# Substitutions in a nanobody designed against a plasmid stabilization system protein

The target was a plasmid stabilization system protein from the Bacteroidota/Chlorobiota group.

Target sequence: MSRKVFLSKTAEKKLDKLFKYLITEWSVKVKTDFVEKLDSSLEIIKKQPEIFPESKKGEGLKKCVITKQTILYYRYNSKRINIVTLFDTRQNPKKLDKEI

Starting nanobody sequence: QWQLVESGGGLVQAGGSLRLSCTASGFDSPLVRMGWYRQTAGNEREWVAFIILSTPTEYADSVKGRFTISRDNAKNTVYLQMNSLKPEDTAVYYCAARNSFSSSRIDYWGQGTPVTVSS

All structures and changes in binding described here came from computation rather than experiment.

## F27Q and T55Y

In the starting nanobody, which served as the first lead, F27 in CDR1 grazed target K4, while T55 in CDR2 hydrogen-bonded to target D16 and lay against F19. With F27Q and T55Y, predicted affinity fell. The mutant could not be placed reliably on the target, but tyrosine may have been too long to reproduce threonine's hydrogen bond.

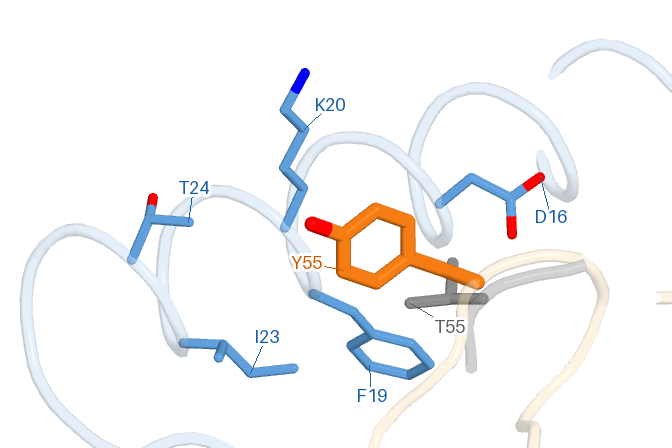
Binder T55Y beside target D16, F19 and K20, with the old side chain in gray, the new one in orange and target residues in blue. Here and below, any dashes link polar atoms that lie close in one sampled model; the description keeps to bonds found in a majority of the models.

## F27Y and L53F

F27Y added a hydroxyl near target K4, and L53F enlarged a CDR2 leucine nestled among target L7, L15, D16 and F19. This mutant was expected to be a weaker binder. Its position was uncertain, so crowding by the rigid ring at binder position 53 remained only a possible cause.

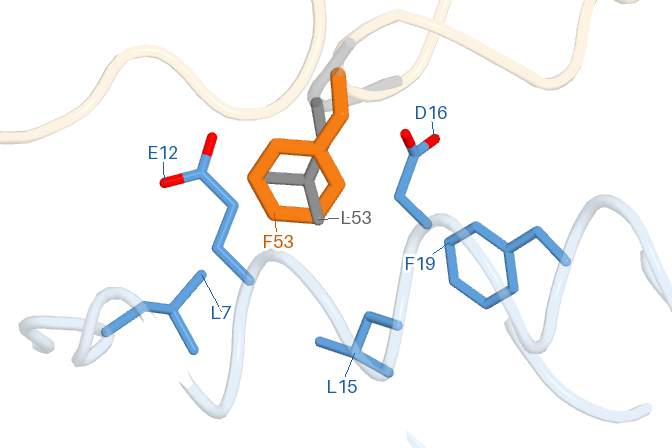
Binder L53F among target L7, L15, D16 and F19.

## S29W and L53N

S29W replaced a CDR1 serine that only brushed target V5, while L53N put an amide in place of the leucine touching target L7, L15 and F19. Predicted affinity dropped. No dependable complex emerged, although a polar amide would plausibly suit those hydrophobic neighbours poorly.

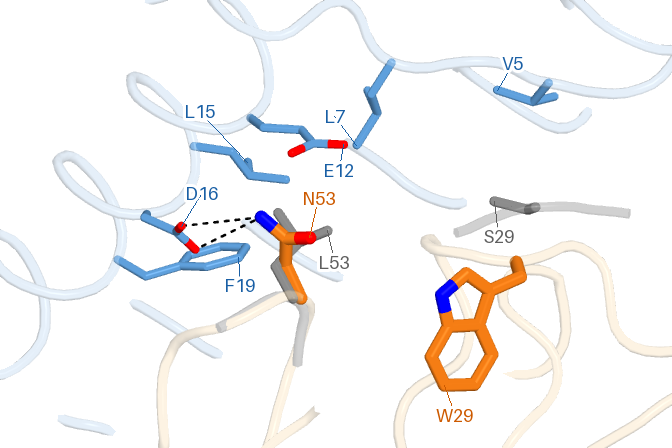
Binder L53N and S29W with target V5, L7, L15 and F19.

## F27S and F101W

F27S removed the ring near target K4, and F101W enlarged the CDR3 ring resting on target D39. The result was a weaker predicted binder than the current lead. Without a trustworthy model of the complex, the loss could not be traced to either substitution.

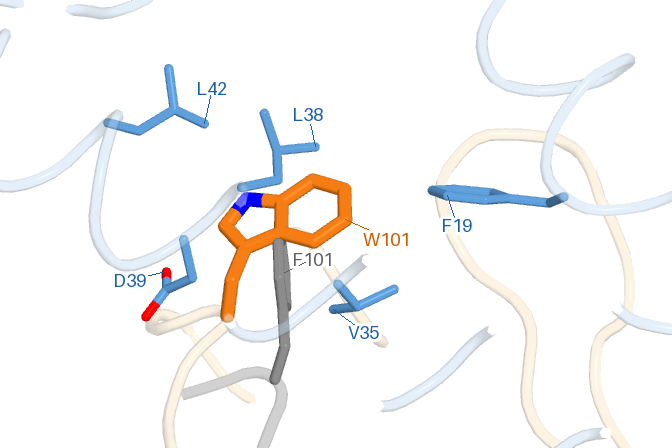
Binder F101W near target F19, L38, D39 and L42.

## F27R and S29Y

F27R and S29Y altered two CDR1 residues that made glancing contact with target K4 and V5, respectively. Predicted affinity declined, and the binding geometry was unresolved. Repulsion between the new arginine and target K4 was conceivable, but could not account for the mutants with neutral replacements there.

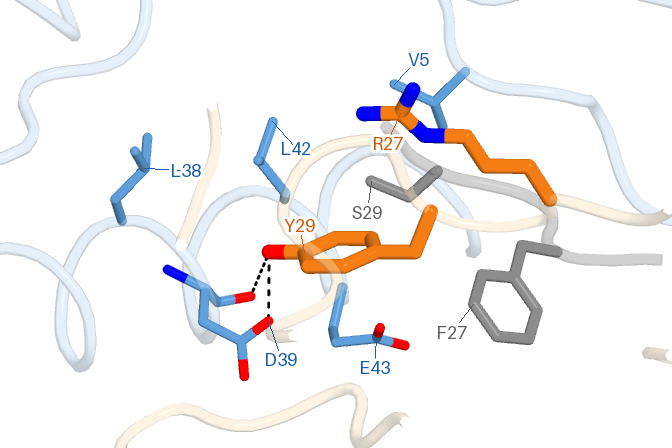
Binder S29Y and F27R with target V5, L38, D39, L42 and E43.

## D28W and P30W

Tryptophans replaced two CDR1 residues: D28, which formed a backbone-to-backbone hydrogen bond with target V5 and a salt bridge with target K46, and P30, which lay against target V5 and L7. Binding was expected to weaken, so the starting design remained the current lead. No reliable arrangement was found, but losing both a charge pair and proline's rigidity may have unsettled the loop.

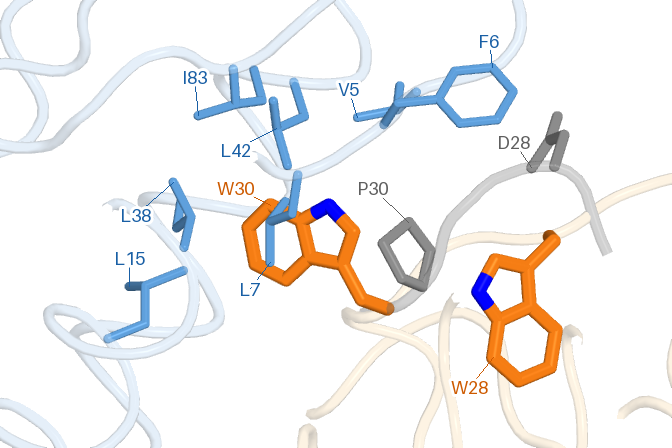
Binder P30W and D28W near target V5, F6 and L7.

## L31I and V32F

In CDR1, L31I changed a leucine that touched target L38 and L42, and V32F enlarged a valine with no consistent target contact. Predicted affinity rose sharply, and this mutant became the current lead.

The nanobody shifted on the target. Its F32 packed against target V5 and L7, whereas its I31 had no lasting contact. Binder S29, P30 and L53 gained contacts with target K4, F6 and E12, respectively, while binder D28 lost its hydrogen bond and salt bridge and P30 left target L7. Covering hydrophobic strand residues with the new ring probably outweighed these losses, although the two substitutions were not tested separately.

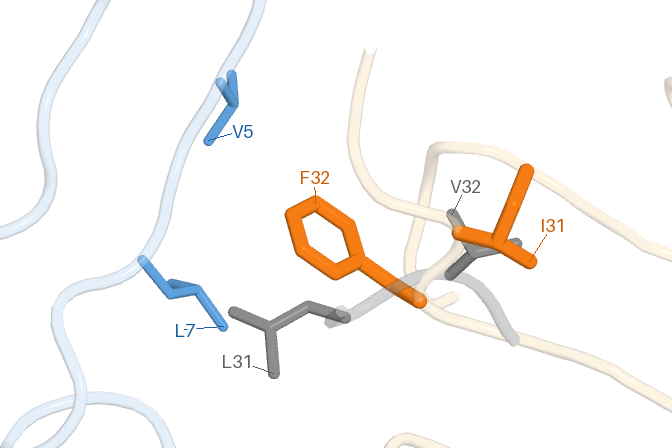
Binder L31I and V32F beside target V5 and L7, with the old binder laid onto the new pose.

## S54R and T57K

S54R and T57K introduced positive charges into CDR2, where the S54 backbone hydrogen-bonded to target D16 and T57 rested on target I23 and K31. The mutant was expected to be a far weaker binder than the current lead.

Binder R54 formed a salt bridge with target E12, but K57 found no steady partner. Binder P56 replaced T55 against target F19, T55 lost its hydrogen bond to the target D16 backbone, and L53 left target L7. The new charge pair apparently could not compensate for the disturbed loop.

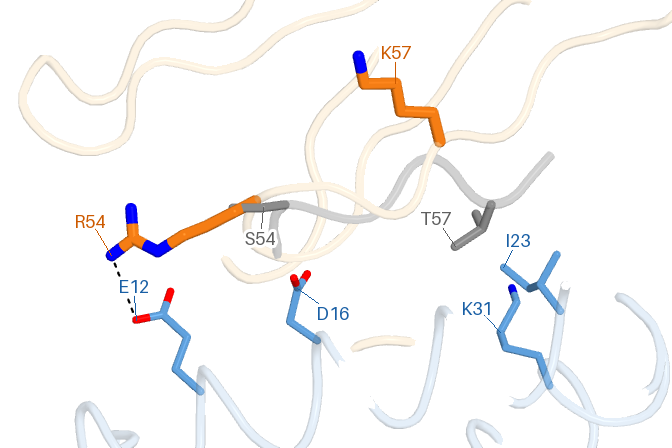
Binder S54R and T57K with target E12, D16, I23 and K31.

## S29Q and P56T

S29Q lengthened a CDR1 residue lying against target K4, and P56T replaced a CDR2 proline that scarcely reached target I23. Predicted affinity rose, and both substitutions were carried forward in the current lead.

Binder Q29 still touched target K4, while T56 hydrogen-bonded to target D16 and packed against F19. Binder T55 gained a hydrogen bond to target K20 but lost its contacts with F19 and the D16 backbone, and binder L53 left target L7. Threonine's hydroxyl and methyl groups may have suited this mixed polar and hydrophobic patch, though glutamine could also have contributed.

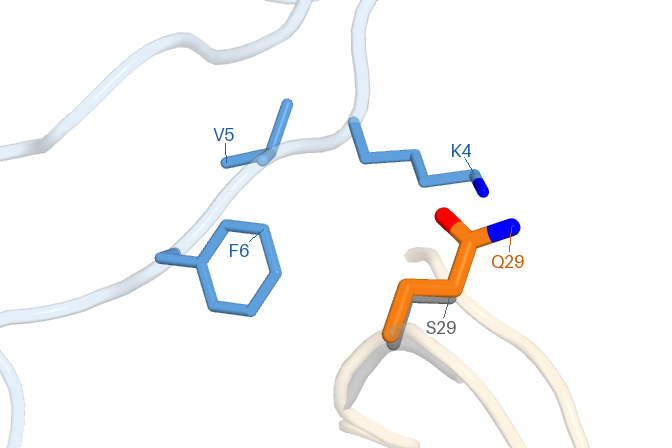
Binder S29Q beside target K4, V5 and F6.

## D28W and F32V

D28W removed an aspartate that now packed against target K4 and formed a salt bridge with it, and F32V removed the ring covering target V5 and L7. Predicted affinity fell steeply. Binder W28 met target F6 and S102 met target D39, but V32 had no stable contact, and binder Q29 and P30 lost their packing. Either the missing ring or the missing charge could have loosened CDR1.

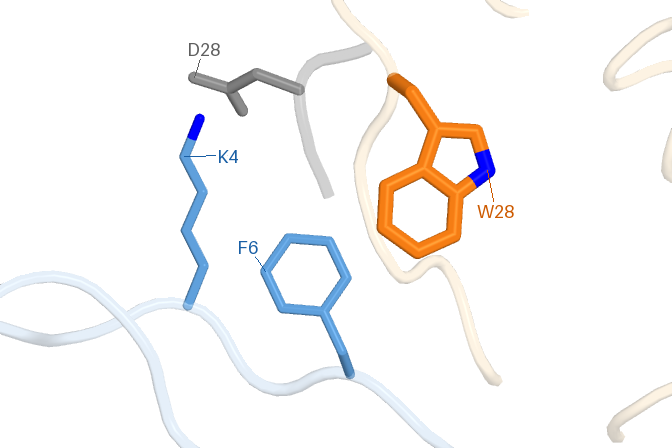
Binder D28W beside target K4 and F6.

## Q29S and P30A

Q29S and P30A trimmed the CDR1 residues resting on target K4 and F6, respectively. A much weaker binder was predicted. Binder S29 still touched target K4, A30 made a backbone hydrogen bond with target V5, and framework N73 bonded to target E12, but binder T56 lost its bond to target D16. That loss, or greater flexibility without proline, may have outweighed the new hydrogen bonds.

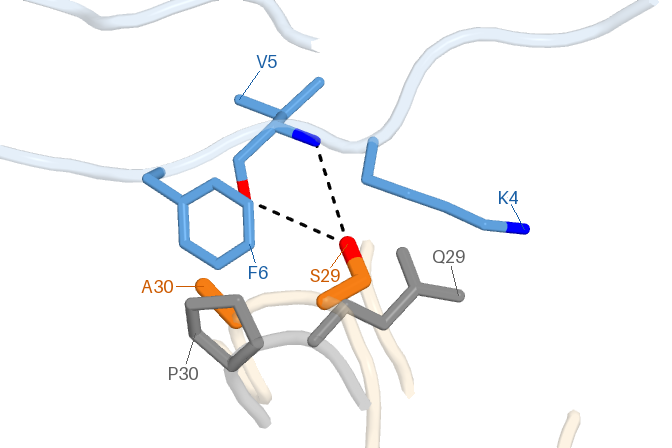
Binder Q29S and P30A along target K4, V5 and F6.

## Q29V and L53R

Q29V changed the glutamine beside target K4, and L53R changed the leucine touching target L15, D16 and F19. Predicted affinity dropped far below that of the current lead, and no credible placement was obtained. Even with an aspartate nearby, partly burying arginine's charge against hydrophobic residues may have been costly.

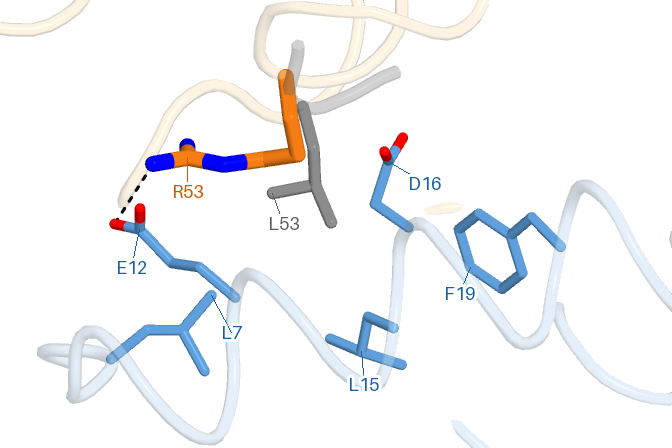
Binder L53R among target L7, E12, L15, D16 and F19.

## S54Y and T55I

S54Y enlarged a serine that now only skimmed target E12 and D16, while T55I replaced a threonine hydrogen-bonded to target D16 and K20. Binding was expected to be much weaker. Binder Y54 remained marginal, and I55 lay against target D16 and K20 without hydrogen bonds. Offering these charged residues a hydrocarbon in place of a hydroxyl was a likely cause.

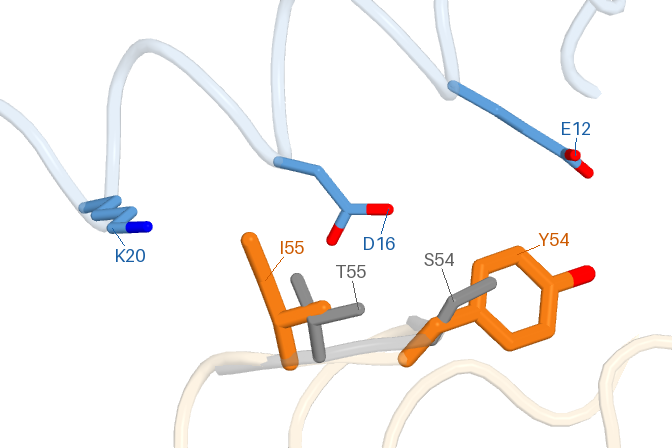
Binder T55I and S54Y facing target E12, D16 and K20.

## L53N and F101S

L53N replaced the leucine against target L15, D16 and F19, and F101S removed a ring that now touched target L15, F19, L38 and L42, from a residue whose backbone bonded to target D39. Predicted affinity suffered a large fall. The complex could not be modelled with confidence, but two small polar residues presumably left much of the target's hydrophobic helical surface uncovered.

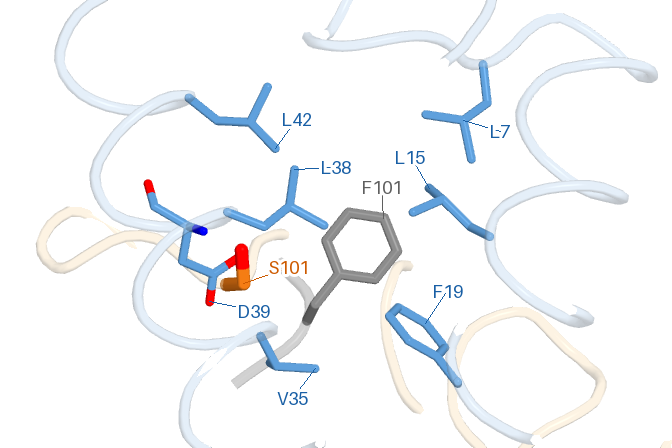
Binder F101S near target L15, F19, L38, D39 and L42, with the mutant laid onto the earlier design's pose.

## Q29S and F32A

Q29S shortened the side chain against target K4, and F32A cut back the ring on target V5 and L7. This mutant was expected to bind far more weakly. Binder S29 only grazed target K4 and V5, and A32 made no persistent contact, suggesting that the shorter side chains could not hold the strand.

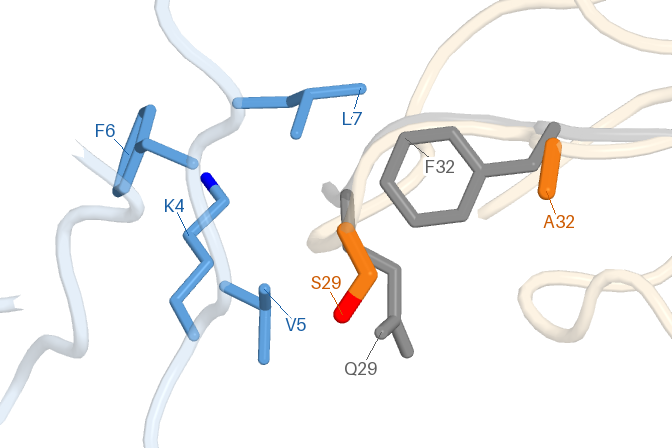
Binder Q29S and F32A beside target K4, V5, F6 and L7.

## F32I and I52V

F32I exchanged the ring on target V5 and L7 for a branched chain, and I52V shortened a CDR2 residue touching target F19. Predicted affinity fell markedly. Binder V52 kept its contact, but I32 did not steadily reach the target, and binder T55 lost its backbone bond to target D16 and its packing against K20. Hydrophobicity alone seemed insufficient at binder position 32, although every replacement there came with a second substitution.

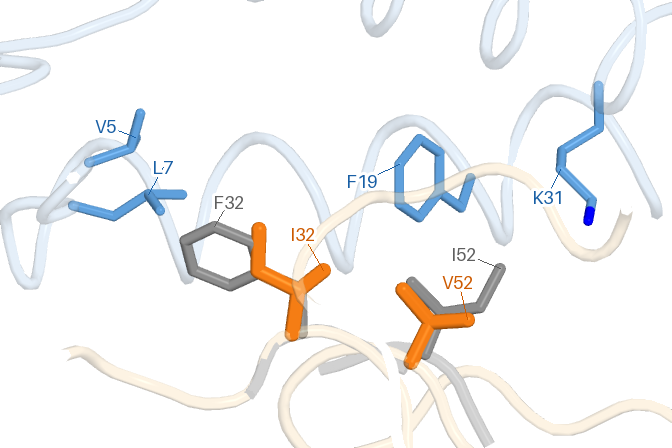
Binder I52V and F32I with target V5, L7, F19 and K31.

## S29Q, L31I, V32F and P56T together

The best design overall carried S29Q, L31I, V32F and P56T. Its interface was modelled with confidence, and it was expected to be a far stronger binder than the starting nanobody.

Final sequence: QWQLVESGGGLVQAGGSLRLSCTASGFDQPIFRMGWYRQTAGNEREWVAFIILSTTTEYADSVKGRFTISRDNAKNTVYLQMNSLKPEDTAVYYCAARNSFSSSRIDYWGQGTPVTVSS

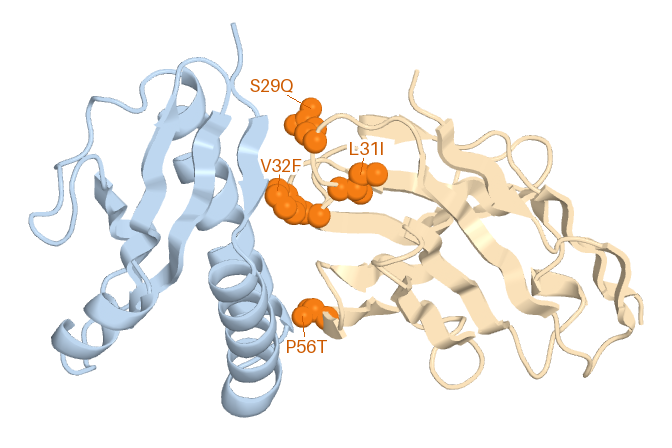
The whole final complex, with the target in pale blue, the binder in pale orange and the side chains that differ from the start as orange spheres.

Against this target, the predictions favored hydrophobic cover on two surfaces: an aromatic ring at binder position 32 for target V5 and L7 on the strand, and binder I52, L53 and F101 for target L15, F19, L38 and L42 on the helices. Beside these, they favored small hydroxyl-bearing residues at binder positions 55 and 56, which between them hydrogen-bonded to target D16 and K20. At the edges, binder D28 and E58 paired with target K4 and K31, binder Q29 and P30 lay along target K4 and F6, and binder S102 bonded to target D39.

The predictions disfavored mutants with smaller residues at binder position 32, polar or bulkier ones at 53 and 101, large replacements for T55, positive charges at 54 and 57, or loss of D28 or P30. Because substitutions always came in pairs, each single-position preference remained an inference.